A loop phenylalanine, with basic residues nearby, marked the site on Drosophila acylphosphatase where an 82-residue helical minibinder was modelled.

Target sequence: MSSQIKKSKTTTKKLVKSSPKAQLPKAAAQNQIFSCQFEVFGHVQGVFFRKHTQKKAIELGITGWCMNTTQGTVQGMLEGSLDQMTDMKYWLQHKGSPRSVIEKAVFSENEPLPINNFKMFSIRR

Starting binder: SKKEIIKKQKKQLKKFLKIFKELLKETENKKDKKSIEFIIKNIKYMLKSDASIEELEDALENATMWTDVFREKIKEAKKKKQ

In silico complex, binder last:
């Protein structure tokens, strides 16, 4: 079932996917902000993870904050559009700083916000 | 100067390296041992690398906090053995 459908129709779906949907989500994303709490587990402290998180957040237009915990994790808050959130969550789950070792990242449900609560992405101590 | 700041930061990291090696000997919990081993490995890497002032400060902040945490855990473990 899934392999045959993807095989015979995948080329058509790939071509259509790149055109119309990328334009429509941009308009919606510009109007709606969400907030989400996160926590990243693994070897993520003392490896410049918070600074790389801040740099990535600024690059994507995400506001919020992050901090090291006494449990060895990095936790924080993200504010942004759904598209920004998707990209930021992917980075927190799979990329991180060069020497970090990410075991998992957990996220709360996205909650709609009327406006951002934070003007920037800050590092808390 | 920037060179002097980095020299001071690396000198302090060398002090932490000695502290964590002693903490490793005194720590019995296997999970805590693995955490200390990672901290030691990262400090050794930082001492040999061209780390920036910001990177070294991040490593020093982390080392400061975890020294306090592991010293407290060792104190608590010694009390339970009485």
């Amino acid at each position: 079932m899934s392999s045959q459908i993807k095989k015979s129709k995948t080329t058509t779906k790939k071509l259509v996917k790149s055109s119309p949907k990328a334009q429509l989500p941009k308009a919606a994303a510009q109007n709606q902000i969400f907030s989400c709490q996160f926590e990243v587990f693994g070897h993520v402290q003392g490896v410049f993870f918070r600074k790389h998180t801040q740099k990535k957040a600024i690059e994507l237009g995400i506001t919020g904050w992050c901090m090291n915990t006494t449990q060895g994790t990095v936790q924080g808050m993200l504010e942004g559009s759904l598209d920004q959130m998707t990209d930021m969550k992917y980075w927190l789950q799979h990329k991180g700083s060069p020497r970090s070792v990410i075991e998992k990242a957990v996220f709360s449900e996205n909650e709609p916000l009327p406006i951002n609560n934070f003007k920037m992405f800050s590092i808390r101590r | 100067s920037k060179k002097e700041i980095i020299k001071k930061q690396k000198k302090q990291l060398k002090k932490f390296l000695k502290i964590f090696k002693e903490l490793l000997k005194e720590t019995e919990n296997k999970k805590d041992k693995k955490s200390i081993e990672f901290i030691i490995k990262n400090i050794k890497y930082m001492l040999k690398s061209d780390a920036s002032i910001e990177e070294l400060e991040d490593a020093l902040e982390n080392a400061t906090m975890w020294t306090d945490v592991f010293r407290e855990k060792i104190k608590e473990a010694k009390k339970k053995k009485q």

All structures, and the effect of every replacement, were inferred by computation rather than measured.

The binder's second and third helices faced the target loop from Gln45 to Phe48. Each design was made from the best one so far, called the parent.

## Design 1

Replacing lysine 48 with asparagine and alanine 59 with valine was predicted to be favorable for binding. Binder position 48, in helix 2, made no lasting target contact with either side chain, and position 59, in helix 3, only grazed target Gly46 before and after. The contacts did not explain the gain. Both replacements were kept.

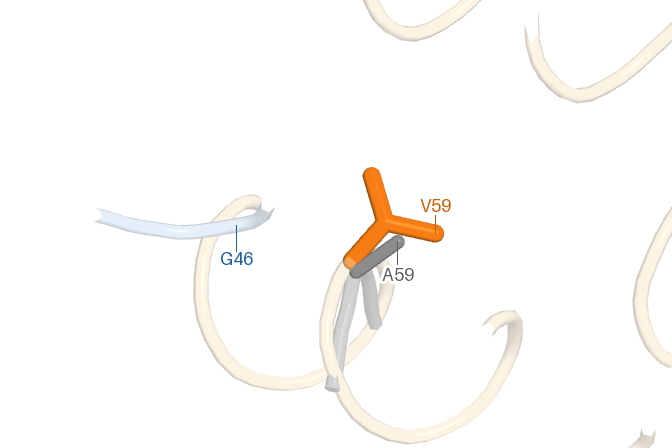
Alanine 59 to valine near target Gly46, with the old side chain gray, the new one orange and the target blue. Dashes in these pictures mark polar contacts in a single prediction; only those that persist from model to model count as bonds in the text.

## Design 2

The tyrosine 45 to arginine variant had weaker predicted binding than the parent. This helix 2 tyrosine had rested against target Arg99. Arginine stayed there but brought two positive charges together, a likely source of repulsion. Tyrosine was retained.

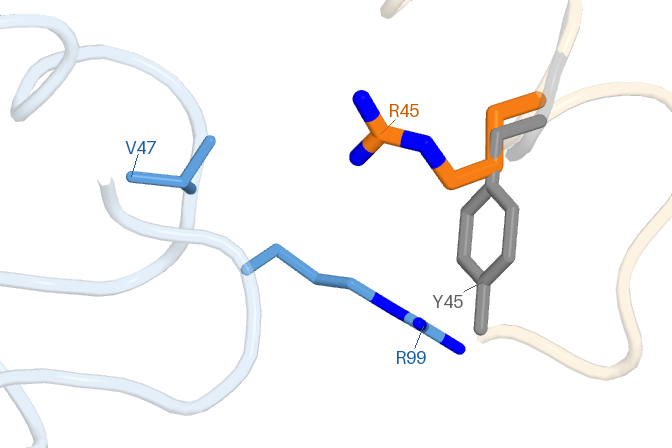
Tyrosine 45 to arginine, with target Val47 and Arg99.

## Design 3

With serine 35 changed to aspartate, binding was expected to increase relative to the parent. The helix 2 serine had no stable partner on the target, whereas aspartate, a good acceptor, hydrogen-bonded to target His43. That bond probably accounted for the gain, and the replacement was carried forward.

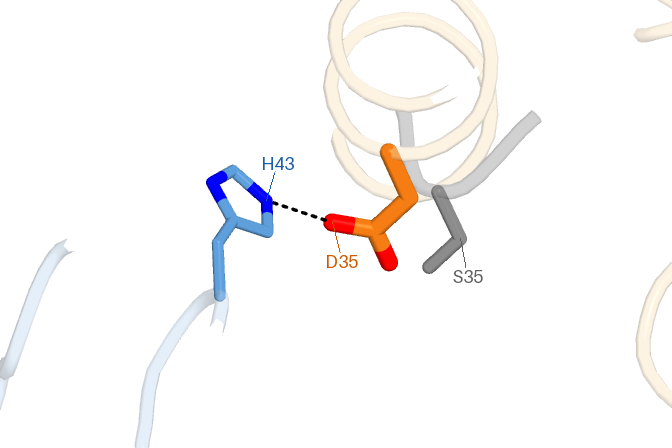
Serine 35 to aspartate, with target His43.

## Design 4

Applied together, phenylalanine 38 to tyrosine and aspartate 58 to proline were predicted to be highly detrimental to binding. In the parent, Phe38 of helix 2 lay against target His43 and Val47. Binder Asp58, in helix 3, hydrogen-bonded to the target backbone at Val47 and Phe48 and formed a salt bridge with target Arg50. Proline could supply none of these bonds and tends to disrupt helices, although the tyrosine may also have contributed. No reliable binding arrangement emerged, and the parent stood.

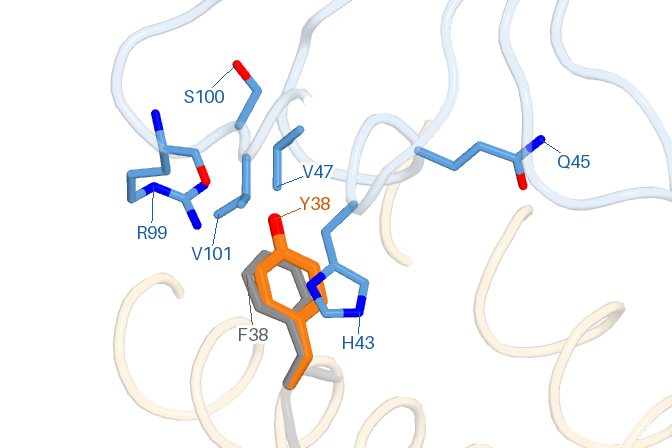
Phenylalanine 38 to tyrosine, overlaid on the parent's pose, with target His43, Val47 and Arg99.

## Design 5

Tyrosine 45 to arginine recurred, now alongside binder Asp35, and predicted affinity worsened sharply. Arginine again met the like charge of target Arg99. In addition, binder Asn42 lost its hydrogen bond to that residue, and binder Glu54 and Trp66 lost their packing with target Lys51 and Gln71, respectively. The disturbance appeared to spread, and the design was dropped.

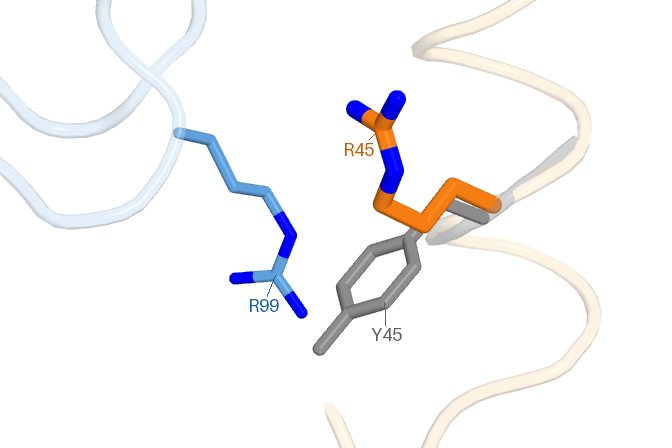
Tyrosine 45 to arginine beside target Arg99.

## Design 6

Phenylalanine 38 to serine with aspartate 58 to glutamate was computed to be very unfavorable for binding. The binder could not be placed with confidence, and neither replacement was kept. Serine removed the ring covering target His43 and Val47, while glutamate preserved the charge but may have been too long to fit the loop backbone.

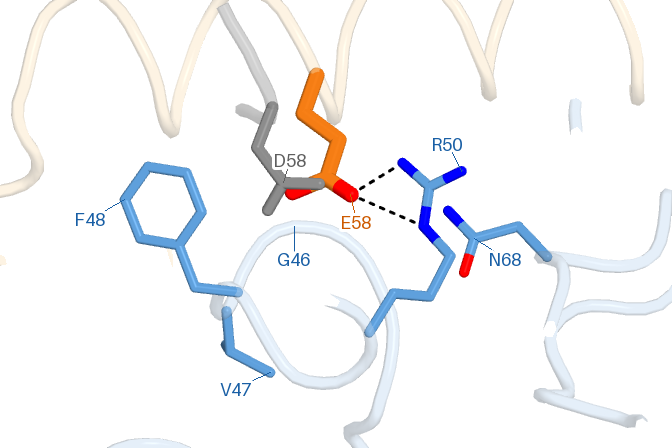
Aspartate 58 to glutamate, with target Val47, Phe48 and Arg50.

## Design 7

For the variant combining glutamate 55 to alanine and aspartate 58 to glutamate, modelled binding was far weaker than the parent's. Binder Glu55, in helix 3, had leaned on target Phe48. Trimming it while lengthening the acid at 58 plausibly loosened the hold on the loop, but no dependable structure showed this. The pair was discarded.

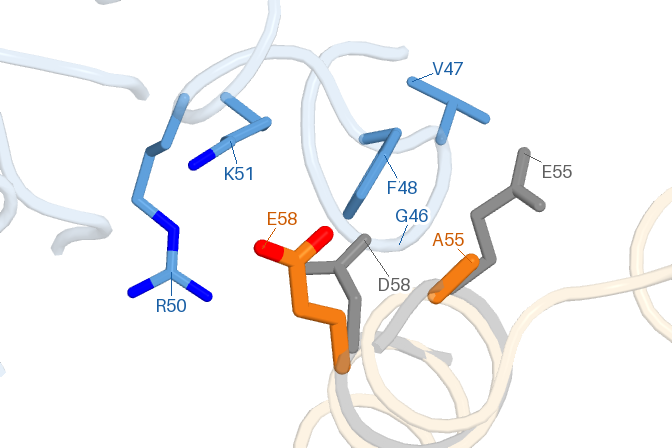
Glutamate 55 to alanine and aspartate 58 to glutamate, overlaid on the parent's pose, with target Phe48, Arg50 and Lys51.

## Design 8

After phenylalanine 38 to histidine and glutamate 61 to aspartate, binding was expected to decrease greatly. Binder Glu61, in helix 3, had formed salt bridges with target Arg50 and Arg125. A shorter acid might not reach both, and the more polar histidine might suit target Val47 less well. The complex was too uncertain to distinguish these explanations, and the parent remained.

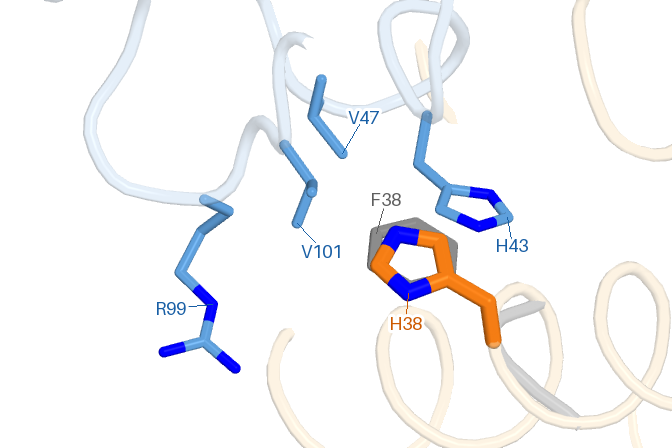
Phenylalanine 38 to histidine, with target His43 and Val47.

## Design 9

In this binder, glutamate 54 to aspartate and glutamate 55 to aspartate were predicted to be strongly detrimental. Binder Glu54, in helix 3, had contacted target Phe48 and paired with target Lys51, but Asp54 merely brushed target Arg125. Binder Asp55 stayed against the phenylalanine and took over the salt bridge.

The binder shifted, bringing its Lys31 and Asp35 near target Glu103, the first as a salt bridge and the second as a like charge. Binder Asp58 lost its hydrogen bonds to the loop backbone, probably a major cost. Neither replacement was kept.

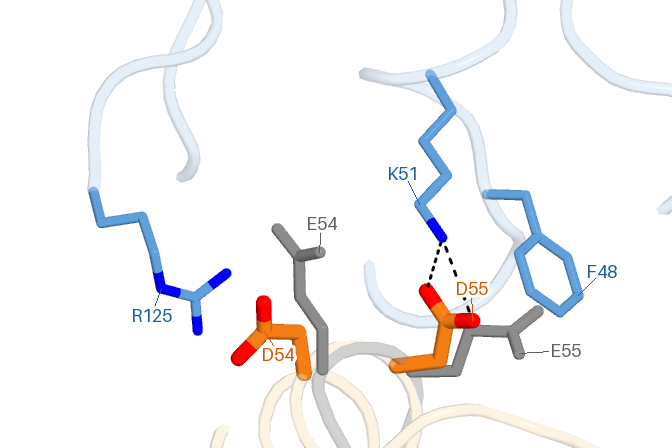
Glutamates 54 and 55 to aspartate, with the parent overlaid on the new pose beside target Phe48, Lys51 and Arg125.

## Design 10

Lysine 79 was changed to glutamate, and predicted affinity was roughly maintained. Neither side chain, near the end of helix 3, engaged the target, which likely explained why reversing the charge mattered little. The parent was unchanged.

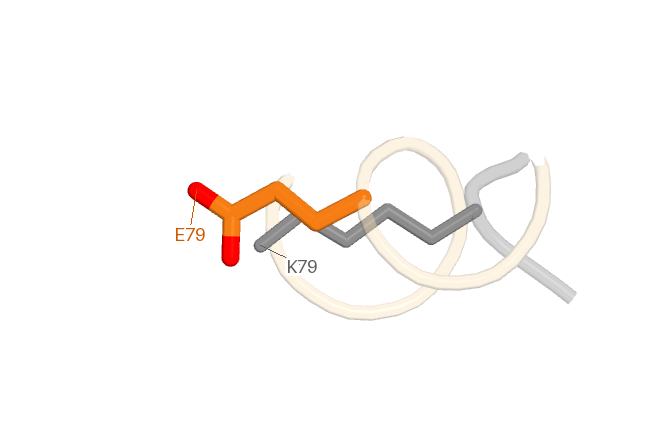
Lysine 79 to glutamate, with no target residue near enough to draw.

## Design 11

Valine 59 to alanine with tryptophan 66 to phenylalanine was predicted to be very unfavorable for binding. Binder Trp66, in helix 3, had hydrogen-bonded to target Gln45 and lain against target Gln71 and Gly72. Phenylalanine lacked that donor, and alanine reversed part of the first design, so either could have contributed. The variant had no trustworthy placement and was set aside.

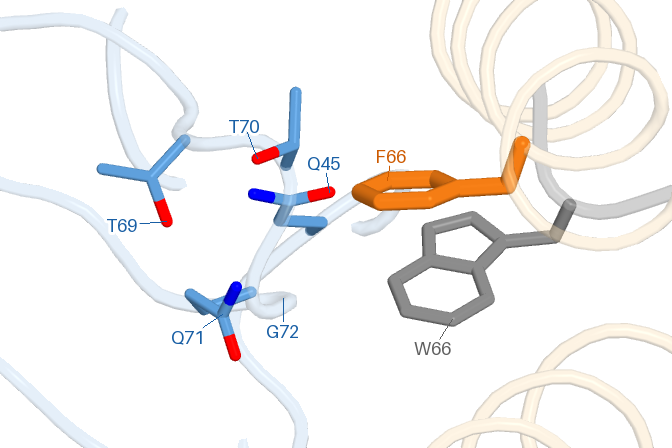
Tryptophan 66 to phenylalanine, with target Gln45, Gln71 and Gly72.

## Design 12

The tryptophan 66 to glutamate variant showed weaker computed binding than the parent. Glutamate made no persistent target contact. Loss of the ring's packing and of its donor for target Gln45 was the likely cause, and tryptophan stayed.

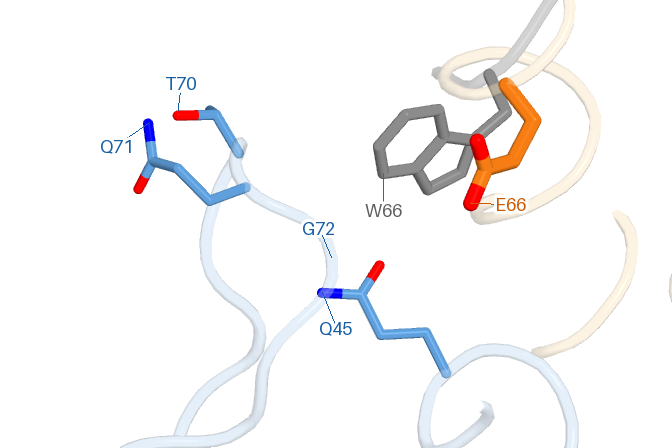
Tryptophan 66 to glutamate, with target Gln45, Gln71 and Gly72.

## Design 13

With tyrosine 45 to glutamine and aspartate 58 to histidine, binding was expected to fall far below the parent's. The first removed the ring beside target Arg99, and the second put a bulkier, largely neutral group where a carboxylate had joined the target loop and Arg50. The latter seemed more damaging, but it was not tested alone and no credible complex emerged. Both were dropped.

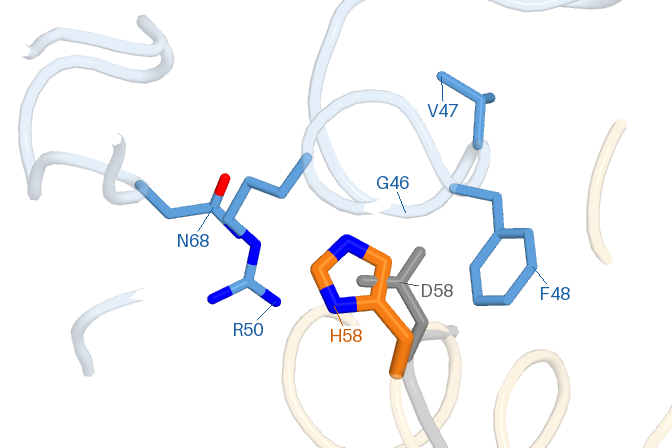
Aspartate 58 to histidine, overlaid on the parent's pose, with target Val47, Phe48 and Arg50.

## Design 14

Applied together, tyrosine 45 to aspartate and tryptophan 66 to glutamine were predicted to be about neutral for binding. Binder position 45 lost contact with target Arg99. Binder Gln66 gave up the tryptophan's packing, but its amide preserved the hydrogen bond to target Gln45. The two effects may have been small or may have cancelled. The parent was retained.

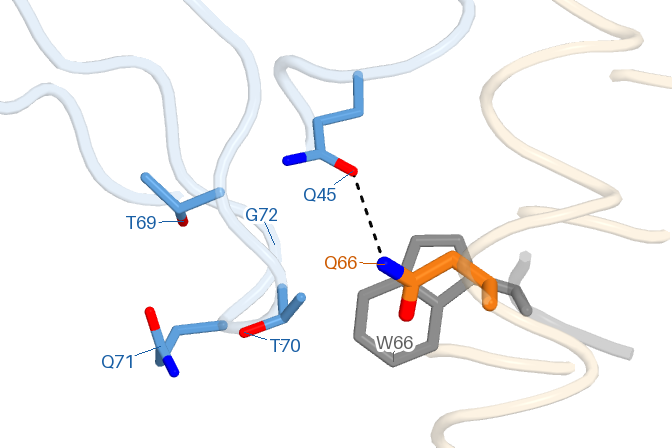
Tryptophan 66 to glutamine, with target Gln45, Thr70 and Gln71.

## Design 15

Glutamate 61 to tryptophan was combined with tryptophan 66 to tyrosine, and predicted affinity worsened greatly. A large neutral ring displaced the acid that had paired with target Arg50 and Arg125, while tyrosine offered target Gln45 a differently positioned donor. Either might have mattered, as the binding geometry was unresolved. Neither was adopted.

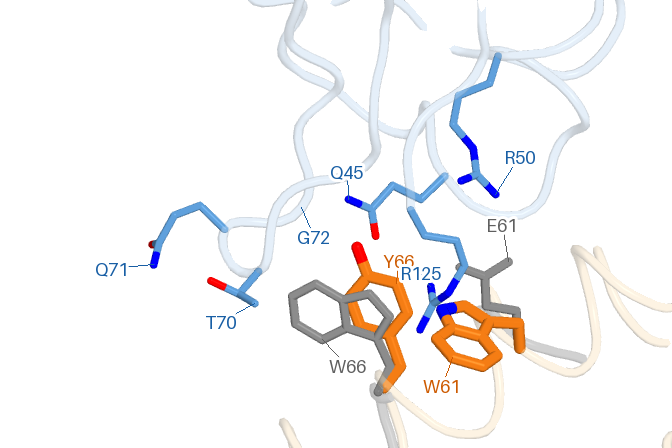
Glutamate 61 to tryptophan and tryptophan 66 to tyrosine, overlaid on the parent's pose, with target Gln45, Arg50 and Arg125.

## Design 16

Phenylalanine 38 to tyrosine with asparagine 62 to aspartate was computed to be highly unfavorable for binding. Binder Asn62, in helix 3, had sat against target Gln45 and Gly46, hydrogen-bonding to the former. Aspartate removed its side-chain donor, and tyrosine added a hydroxyl that may have fitted poorly near target His43 and Val47. No convincing placement was found, and the parent stood.

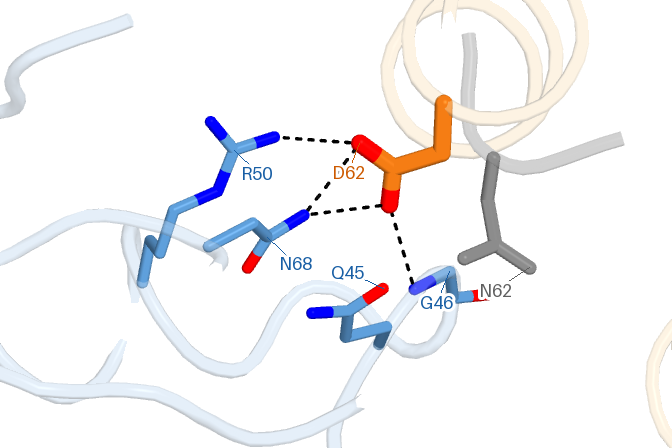
Asparagine 62 to aspartate, with target Gln45 and Gly46.

## Design 17

Once lysine 34 to arginine and tryptophan 66 to glutamine were introduced, binding was expected to increase relative to the parent. Binder position 34, in helix 2, only skimmed target His43 with either side chain. Binder Gln66 lost the ring's packing but hydrogen-bonded to both target Gln45 and the backbone of target Thr70, which binder Val69 now also touched. These contacts suggested a benefit from glutamine, although its effect was never isolated. Both replacements were kept.

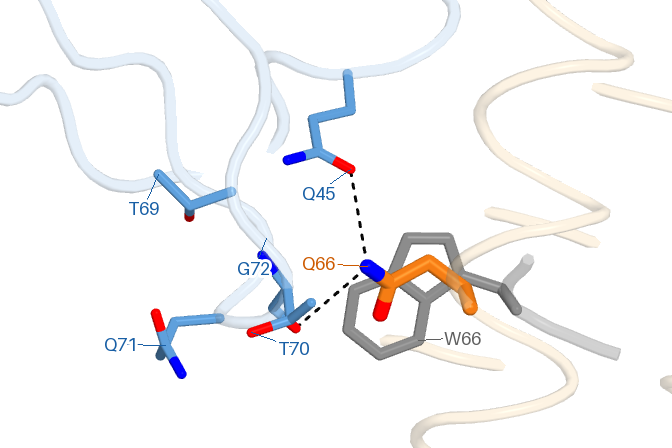
Tryptophan 66 to glutamine, with target Gln45 and Thr70.

## The final binder and the target's preferences

Design 17 was the best overall, with far stronger predicted binding than the start. It carried lysine 34 to arginine, serine 35 to aspartate, lysine 48 to asparagine, alanine 59 to valine and tryptophan 66 to glutamine.

Final binder: SKKEIIKKQKKQLKKFLKIFKELLKETENKKDKRDIEFIIKNIKYMLNSDASIEELEDVLENATMQTDVFREKIKEAKKKKQ

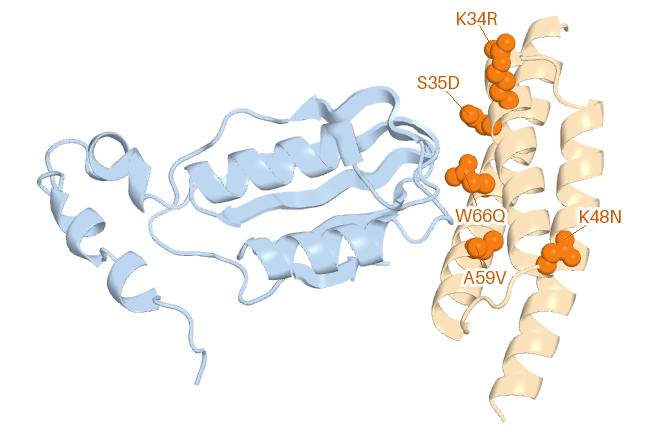
The final complex, with the target pale blue, the binder pale orange and side chains that differ from the start as orange spheres.

The predictions favored an acidic face on binder helix 3: aspartate at 58 for the target loop backbone and Arg50, glutamates at 54 and 55 around target Phe48 and Lys51, and glutamate at 61 for target Arg50 and Arg125. Amides at binder positions 62 and 66 suited target Gln45. On helix 2, they favored aspartate at 35 for target His43 and phenylalanine at 38 over target His43 and Val47, with binder Asn42 and Tyr45 meeting target Arg99.

The clearest things to avoid were arginine at binder position 45, glutamate at 66, and shortening the acids at 54 and 55 together. Every design that altered binder Phe38, Asp58, Glu61 or Asn62 was also predicted to bind far more weakly. Those changes always came with a second replacement, but the predictions favored leaving all four intact.